The target is the CENP-V/GFA domain-containing protein from Pseudoalteromonas, in a sequence that may be one domain of it: MVEGMKLGCRCGQVRGRIAAHPHWQGNRLTCYCKDCRAYLQHLERADCLNEFGGTDIYQVPPAHITISQGQAQLACLQLTQRGVYRFYTQCCNTPVGNCFSAFWPMVGIVHSFVLESLDEQVGPTTGSVYCRDALARVPDELKGARSHKVMVLRLMAKLLAWKLCGKNSPSVFFVSGEPCVAPQQLAPGSAVDKG
The binder is a minibinder of 84 residues, and its starting sequence is: KSEFKKILKLLKAAKKAIKNGDIEDAEILFFELMIRLFAAFFRVSKNDEDSEELERIFDLAFDVFEKFFGTYFRDSDYDDDDDN

The two are predicted to dock like this:
Amino acid sequence: MVEGMKLGCRCGQVRGRIAAHPHWQGNRLTCYCKDCRAYLQHLERADCLNEFGGTDIYQVPPAHITISQGQAQLACLQLTQRGVYRFYTQCCNTPVGNCFSAFWPMVGIVHSFVLESLDEQVGPTTGSVYCRDALARVPDELKGARSHKVMVLRLMAKLLAWKLCGKNSPSVFFVSGEPCVAPQQLAPGSAVDKG
Amino acid sequence: KSEFKKILKLLKAAKKAIKNGDIEDAEILFFELMIRLFAAFFRVSKNDEDSEELERIFDLAFDVFEKFFGTYFRDSDYDDDDDN
Repeated sequence: MVEGMKLGCRCGQVRGRIAAHPHWQGNRLTCYCKDCRAYLQHLERADCLNEFGGTDIYQVPPAHITISQGQAQLACLQLTQRGVYRFYTQCCNTPVGNCFSAFWPMVGIVHSFVLESLDEQVGPTTGSVYCRDALARVPDELKGARSHKVMVLRLMAKLLAWKLCGKNSPSVFFVSGEPCVAPQQLAPGSAVDKG
Repeated sequence: KSEFKKILKLLKAAKKAIKNGDIEDAEILFFELMIRLFAAFFRVSKNDEDSEELERIFDLAFDVFEKFFGTYFRDSDYDDDDDN
């Protein structure tokens, strides 16, 4: 992938790009966790879930993402205090991506924010996580080729490599170690968290 | 070997930081832990005894890594069987 991928929200106000980089390509996975599902449901974007309750995530370093218009429309929520920062566009509730913190050089871009086909641009999902939380049994052929252990190992390796190369900066999502917009924390007892 | 001992000390420190809620300390400790783990992987992968010990250490770090992200970043435990 040489040219990179176009990003945009549903209504067209937010536009951006994931830069192509031959040595630092992202990773497509499918997440079935309750937290990702609740985040999408909270935004009234359950249409971004597949029939088994999962959603496609493309993991890239923040340094490869630019927003060319509509930056002011970015909003952030957390399902719990100190939880994952979950970004969306407030103009049309398009899910954007999930970030652990400013320290870690990874954002999980939700497929809803990618204007191009992930299948055509990066190929099928490499693996699935949290299949135990799926709404129905996920067929093995849809899970991707990588086992859970390989997925986590590759995540650790990518985080290390990207961090050593400083790929957590510049970031659209963080300014001086804090989210670019104050996150909204959802009320206690959200359906995503059992505790 | 002294490198494995240092890796295990970092793992214990990271687990303690997670338990105490010291997220910033835990992130730094995990970063150093990952540096040493992958450096050790490239240095000792040719020896069966060292490879077995390194894999065991990776499994321990793997479990702590998943707990760390589940506790502070993902909100849910990754391998919890309670939801069957």
Every structure and every effect on binding described here is a computed inference; none has been observed in an experiment.

Q: Three acidic residues sit in the binder's C-terminal loop. How does the candidate with Asp77→Ser + Asp80→Asn + Asp81→Glu compare with the incumbent, meaning the best design so far and, here, the starting one?

A: Asp77→Ser + Asp80→Asn + Asp81→Glu scores level with the incumbent, which stays. In the incumbent, Asp80 and Asp81 only graze the target's Arg132, and Asp77 has no lasting contact. In the candidate the pose shifts, Ser77 brushes the target's Thr80, and Asn80 and Glu81 touch nothing steadily. Opposite charges suit each other near Arg132, but contacts this light probably leave little to lose.

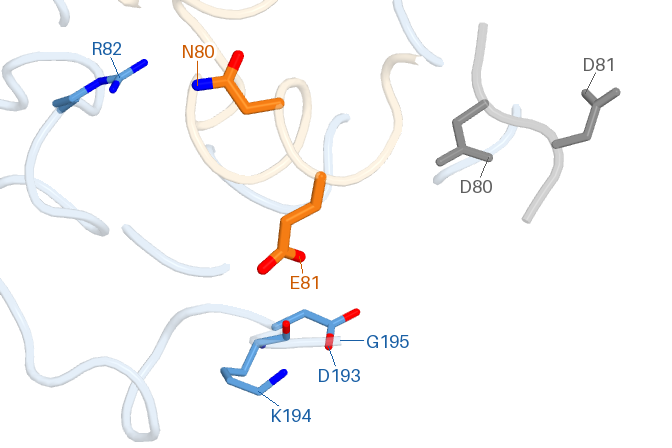
Asp80→Asn and Asp81→Glu, with the old side chains in gray, the new ones in orange and the target's Arg82, Asp193, Lys194 and Gly195 in blue; the old binder is laid onto the new pose. Only one of the repeated predictions is pictured each time, with dashes for its possible hydrogen bonds; a bond that most other predictions lack is treated as absent in the text.

Q: What happens when the same loop takes Phe73→Tyr + Arg74→Gln + Asp81→Thr?

A: Phe73→Tyr + Arg74→Gln + Asp81→Thr makes no real difference to the score, so the incumbent remains. Phe73 lies against the target's Phe100; Tyr73 keeps that contact and adds Val84. Arg74 rests on the target's Tyr130, whereas Gln74 has only light contact with Tyr130 and Asp35. Residue 81 grazes Arg132 either way. The extra contact at 73 may offset the weaker one at 74, though the bundle cannot prove it.

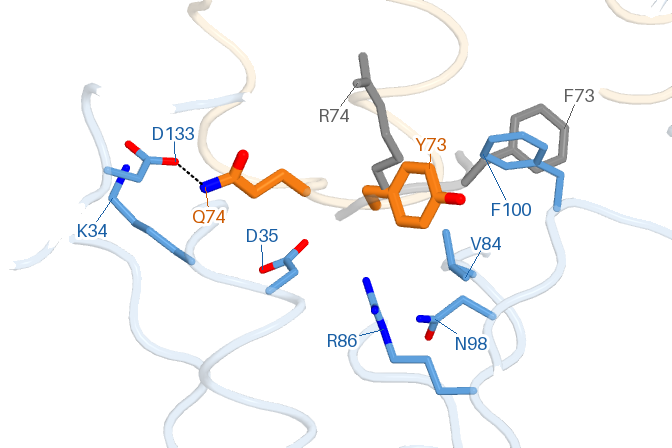
Phe73→Tyr and Arg74→Gln near the target's Lys34, Asp35, Val84, Arg86, Asn98, Phe100 and Asp133, with the old binder laid onto the new pose.

Q: Glu66 sits in helix 3, while Arg74 and Asp80 are in the loop after it. Where does Glu66→Gln + Arg74→His + Asp80→Glu land?

A: Glu66→Gln + Arg74→His + Asp80→Glu comes out about even with the incumbent, which is kept. Glu66 hydrogen-bonds to the target's His148 and packs against it, and Gln66 does both as well. His74 gives up Tyr130 for a faint touch on Asp35, and Glu80 loses a faint touch on Arg132. A likely reading is that position 66 needs a polar group here more than a negative charge.

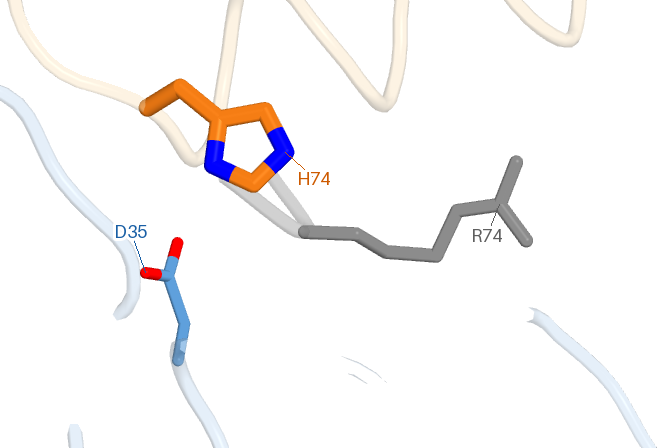
Arg74→His beside the target's Asp35, with the old binder laid onto the new pose.

Q: Three of the next mutations fall in helix 2 and one in the loop: Glu27→Gln + Phe31→Tyr + Phe38→Leu + Asp80→Glu. Is this candidate more or less likely to bind?

A: Glu27→Gln + Phe31→Tyr + Phe38→Leu + Asp80→Glu is less likely to bind, by the model, and the incumbent stands. The model cannot place this candidate dependably, so only the old contacts can be read. Glu27 hydrogen-bonds to the target's Ser101 and lies on Phe103 and Trp104. Phe31 covers Phe103, Leu160, Lys163 and Leu164; Phe38 covers Leu153, Met156, Ala157 and Leu160. Adding a polar hydroxyl at 31 and trimming 38 may both weaken a greasy contact, but the blame cannot be divided.

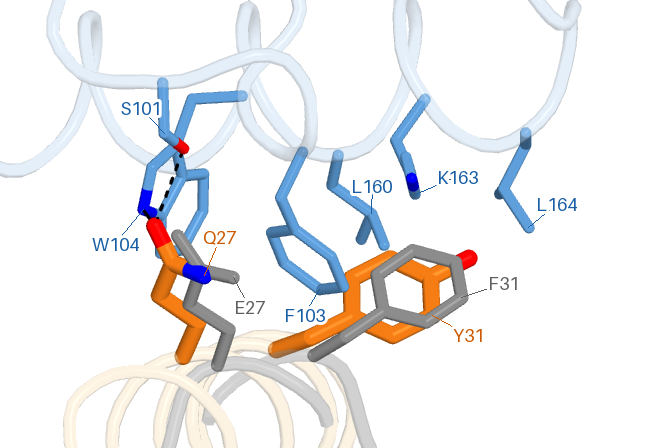
Glu27→Gln and Phe31→Tyr, with the target's Ser101, Phe103, Trp104, Leu160, Lys163 and Leu164.

Q: How does the candidate fare with one helix 2 mutation and two in the loop, Glu27→Tyr + Ser76→Asn + Asp81→Trp?

A: Glu27→Tyr + Ser76→Asn + Asp81→Trp scores far below the incumbent, which is retained. Again there is no reliable pose to inspect. Of the three original residues, Glu27 has the most at stake, with its hydrogen bond to Ser101 and its packing on Phe103 and Trp104. Ser76 has no steady contact and Asp81 a slight one. Swapping a compact charged side chain for a bulky aromatic one at 27 is a plausible cause, not an isolated one.

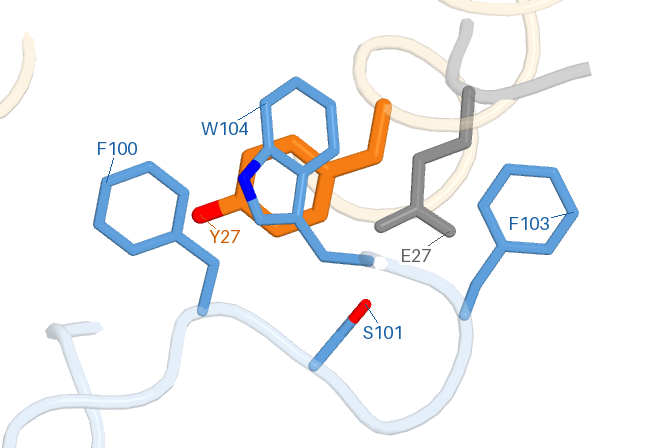
Glu27→Tyr, with the target's Phe100, Ser101, Phe103 and Trp104.

Q: Now a single mutation in helix 2, next to Glu27: what does Ile28→Pro do?

A: Ile28→Pro scores above the incumbent and replaces it. Ile28 only brushes the target's Phe103, while Pro28 packs against it. The pose also shifts: Tyr72 gains a backbone-to-backbone hydrogen bond with Val84 and another hydrogen bond to Trp104, Phe73 reaches Cys33, and Arg74 leaves Tyr130. Since nothing else is mutated, the predicted gain belongs to this change. Proline's compact nonpolar ring probably suits the aromatic Phe103.

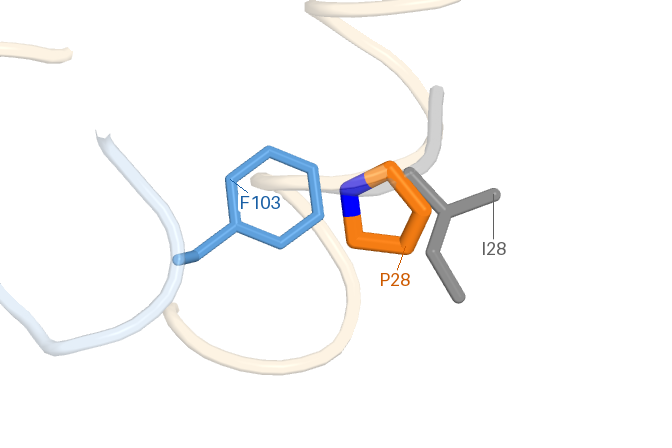
Ile28→Pro, with the target's Phe103.

Q: With Pro28 in place, the next candidate carries Ile35→Val in helix 2, Ser51→Pro in helix 3, and Phe73→Leu + Asp75→Glu in the loop. Does the model prefer it?

A: Ile35→Val + Ser51→Pro + Phe73→Leu + Asp75→Glu is more likely to bind, by the model, and becomes the incumbent. Val35 packs on the target's Leu160, which Ile35 barely reaches, though Met34 lets go of that same residue. Leu73 keeps Asp35 and Tyr130 but gives up Cys33, Val84 and Phe100. Residues 51 and 75 make no steady contact before or after. The contacts do not clearly explain the gain, and the four mutations share the credit.

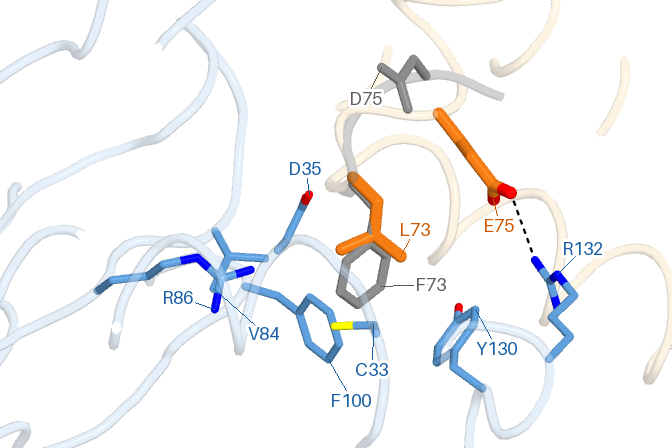
Phe73→Leu and Asp75→Glu, with the target's Cys33, Asp35, Val84, Arg86, Phe100, Tyr130 and Arg132.

Q: What follows from Phe62→Ala in helix 3 + Asn84→Asp at the very end of the chain?

A: Phe62→Ala + Asn84→Asp scores above the incumbent, so both mutations carry forward. Phe62 packs on the target's His148, Lys149 and Val152; Ala62 holds only Val152. Meanwhile the salt bridge to Lys149 passes from Asp59 to Asp63, and Met34 regains Leu160. Residue 84 touches nothing steadily in either design. The smaller side chain may make room for Asp63 to pair with Lys149, which would explain how fewer contacts at 62 can accompany a better score.

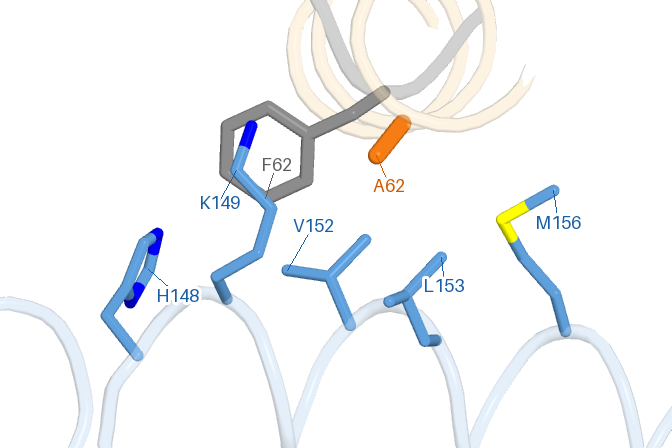
Phe62→Ala, with the target's His148, Lys149, Val152, Leu153 and Met156.

Q: Two positions in helix 2 and two in helix 3 change together in Glu27→Phe + Val35→His + Ala61→Val + Phe65→Ala. What is the result?

A: Glu27→Phe + Val35→His + Ala61→Val + Phe65→Ala falls far below the incumbent, which stays in place. No trustworthy pose emerges. The incumbent has Glu27 bonded to Ser101, Val35 on Leu160, Phe65 across Leu155, Met156 and Leu159, and Ala61 just touching Met156. Polar histidine and small alanine would both be expected to cover nonpolar target residues less well, but any of the four could be responsible.

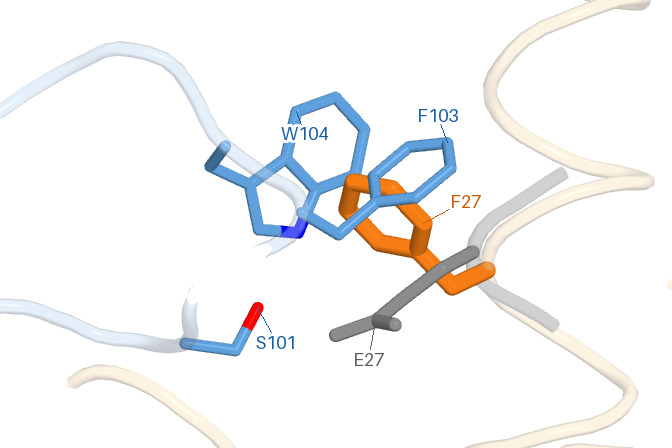
Glu27→Phe, with the target's Ser101, Phe103 and Trp104; the variant is laid onto the earlier design's pose.

Q: How does the model judge Ala62→Tyr + Asp63→Asn + Tyr72→Lys in helix 3, joined by Arg74→Pro in the loop?

A: Ala62→Tyr + Asp63→Asn + Tyr72→Lys + Arg74→Pro is far less likely to bind, by the model, and the incumbent holds. Tyr62 adds packing on Lys149, but Asn63 loses its salt bridge there, which Asp59 takes up instead. Lys72 hydrogen-bonds to the backbone of Arg82 and Phe100 while losing Tyr72's hydrogen bond to Trp104. Pro74 still packs on Asp35, Leu79 and Thr80, yet lacks Arg74's backbone hydrogen bond and salt bridge to Asp35. Loss of charge pairing at 63 and 74 may contribute; the bundle hides each share.

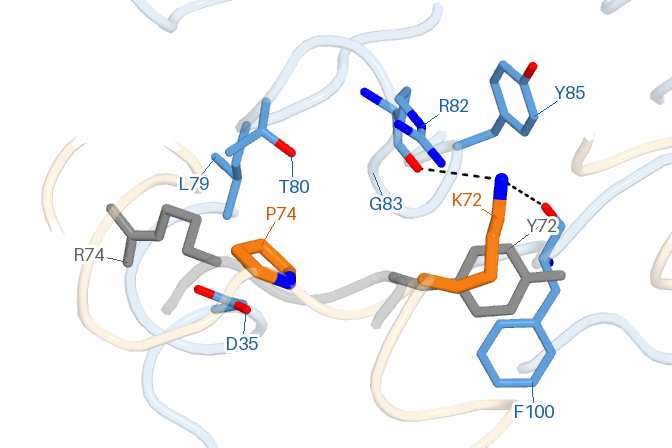
Tyr72→Lys and Arg74→Pro, with the target's Asp35, Leu79, Thr80, Arg82, Gly83, Tyr85 and Phe100.

Q: Tyr72→Lys appears again, now with two neighbors in helix 3: Phe68→Tyr + Thr71→Arg + Tyr72→Lys. Does the company matter?

A: Phe68→Tyr + Thr71→Arg + Tyr72→Lys scores below the incumbent, though not drastically, and is set aside. Tyr68 keeps Phe68's packing on Trp104 and adds a hydrogen bond to it. Lys72 again bonds to the backbone of Arg82 and Phe100, but its own backbone bond with Val84 is gone. Arg71, like Thr71, has no steady contact. Nearby, Leu73 and Arg74 stop packing on Asp35, and Arg74 loses its backbone hydrogen bond there. That loosening may outweigh the new bonds.

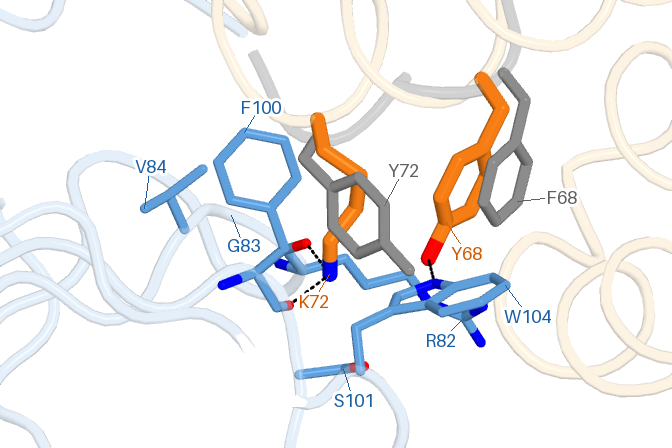
Phe68→Tyr and Tyr72→Lys, with the target's Arg82, Gly83, Val84, Phe100, Ser101 and Trp104.

Q: What becomes of the candidate with Glu27→Asp + Phe31→His in helix 2 and Arg74→Met in the loop?

A: Glu27→Asp + Phe31→His + Arg74→Met scores far below the incumbent, which survives. The model offers no dependable pose. At risk are Glu27's contacts with Ser101, Phe103 and Trp104, Phe31's broad packing on Phe103, Leu160, Lys163 and Leu164, and Arg74's salt bridge with Asp35. Asp27 keeps the charge but is shorter, His31 is more polar, and Met74 cannot pair with an acid. Each is a reasonable suspect, and none is singled out.

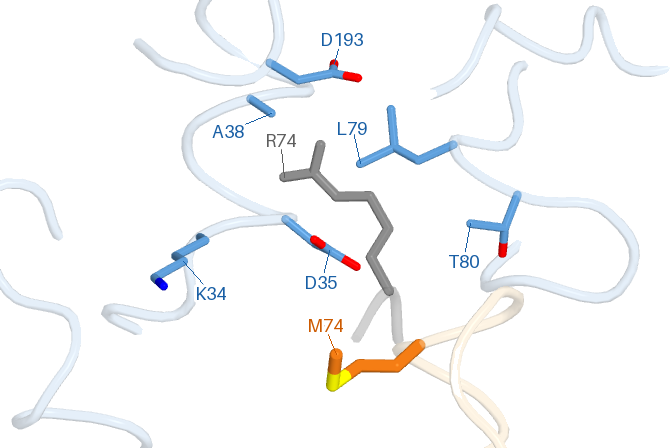
Arg74→Met, with the target's Lys34, Asp35, Ala38, Leu79, Thr80 and Asp193; the variant is laid onto the earlier design's pose.

Q: Phe68→Tyr + Tyr72→Lys return, this time with Gly70→Ala and with Thr71 left alone. How does this helix 3 candidate score?

A: Phe68→Tyr + Gly70→Ala + Tyr72→Lys scores above the incumbent and takes its place. Tyr68 once more packs on and hydrogen-bonds to Trp104, and Lys72 bonds to the backbone of Arg82 and Phe100 while packing on Gly83 and Phe100. Ala70 loses only a faint touch on Tyr130. Elsewhere Phe65 gains Trp104 as Phe69 leaves it for Leu155. Tyr68 and Lys72 also occur in the lower-scoring trio with Arg71, so the difference lies in Ala70, in the absence of Arg71, or in both. Alanine generally favors helices more than glycine, which may help.

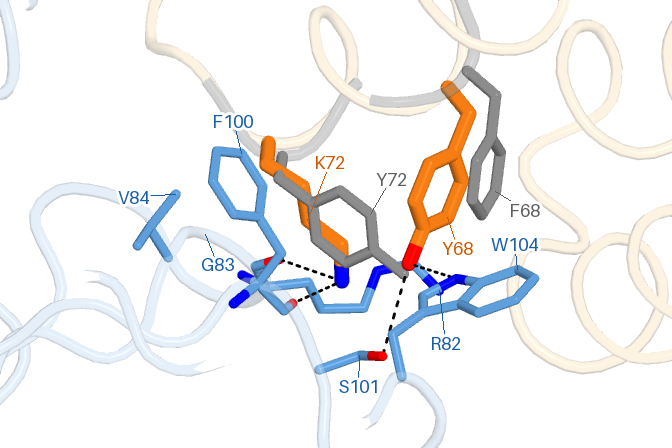
Phe68→Tyr and Tyr72→Lys, with the target's Arg82, Gly83, Val84, Phe100, Ser101 and Trp104.

Q: Four side chains shrink or change shape in Phe30→Leu in helix 2, Phe69→Val in helix 3, and Arg74→Gly + Tyr78→Pro in the loop. What does the model say?

A: Phe30→Leu + Phe69→Val + Arg74→Gly + Tyr78→Pro scores about the same as the incumbent, which remains. Leu30 keeps Trp104 but drops Met156; Val69 keeps Phe100 but drops Leu155. Gly74 loses every steady contact, including the salt bridge with Asp35, and Pro78 merely grazes Arg132 where Tyr78 packs on Arg132 and Asp133 and hydrogen-bonds to Asp133. Small gains appear elsewhere, such as Tyr68 on Phe100. The contacts alone do not explain why so much loss costs so little.

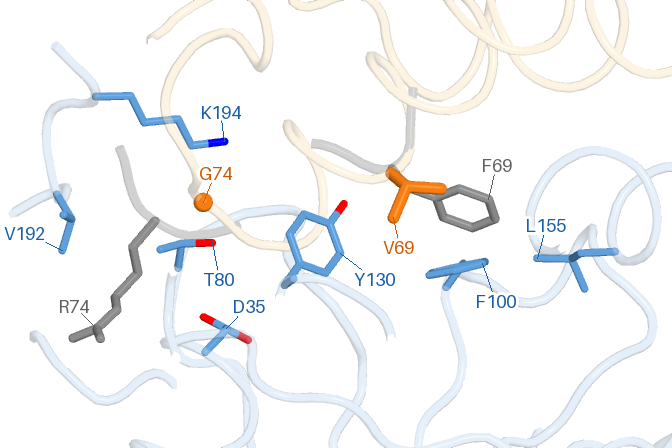
Phe69→Val and Arg74→Gly, with the target's Asp35, Thr80, Phe100, Tyr130, Leu155, Val192 and Lys194.

Q: Glu27→Phe now stands alone in helix 2. What does it do without other mutations?

A: Glu27→Phe scores far below the incumbent, which is unchanged. The candidate has no dependable pose, so its new contacts are unknown. Glu27 hydrogen-bonds to Ser101 and packs on Phe103; phenylalanine could still pack, but its side chain cannot hydrogen-bond. Losing that polar partner is a likely reason, and here the predicted drop belongs to this one mutation.

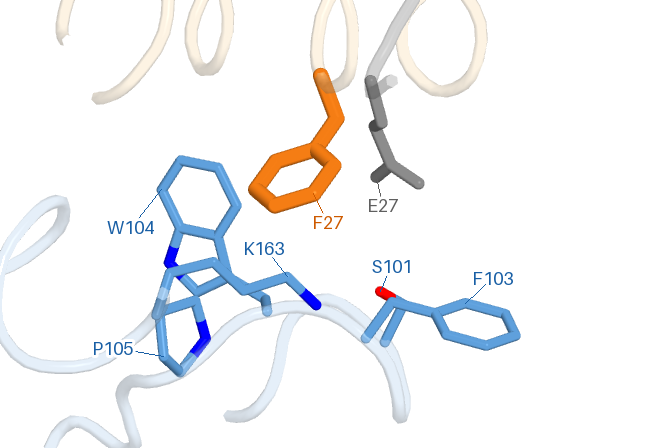
Glu27→Phe, with the target's Ser101, Phe103, Trp104, Pro105 and Lys163.

The best design overall is therefore the one that joins Ile28→Pro, Ile35→Val, Ser51→Pro, Phe62→Ala, Phe68→Tyr, Gly70→Ala, Tyr72→Lys, Phe73→Leu, Asp75→Glu and Asn84→Asp. It scores far above the starting design, by the model, and its sequence is: KSEFKKILKLLKAAKKAIKNGDIEDAEPLFFELMVRLFAAFFRVSKNDEDPEELERIFDLAADVFEKYFATKLRESDYDDDDDD

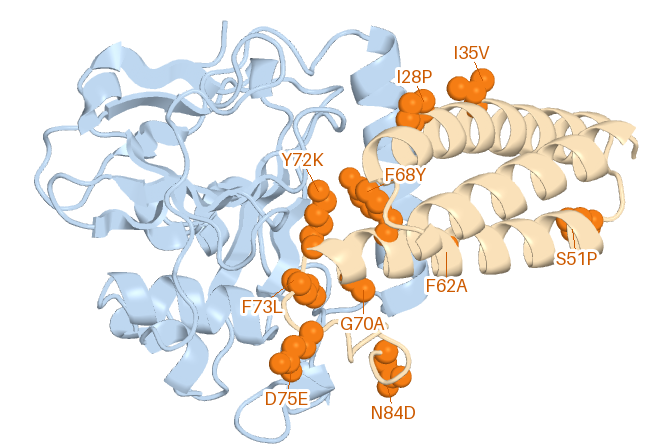
The whole final complex, with the target in pale blue, the binder in pale orange, and the side chains that differ from the start as orange spheres.

What does this target want from a binder? The predictions favor a greasy face on helix 2, where Phe30, Phe31, Met34 and Phe38 cover Phe103, Trp104, Met156 and Leu160, continued by Phe65 on helix 3. Polar replacements at 31 appear only in losing bundles, so avoiding them is sensible but unproven; Leu30 seems tolerated. At the edge of that face, position 27 favors glutamate: phenylalanine fails even alone, while Gln, Tyr and Asp fail only in company. Pro28 is the one gain credited to a single mutation.

On helix 3, the predictions favor a small residue at 62 and an acid at 63 facing Lys149, a polar side chain at 66 for His148, and Tyr68 with Lys72 near Trp104 and the backbone of Arg82 and Phe100. That last pair wins beside Ala70 and loses beside Arg71, so its surroundings matter. In the loop, Leu73 comes with a gain shared among four mutations. Arg74 pairs well with Asp35 on paper, but its replacements range from neutral to far worse in mixed company, so its worth stays open. The outermost acids near Arg132 seem to matter little.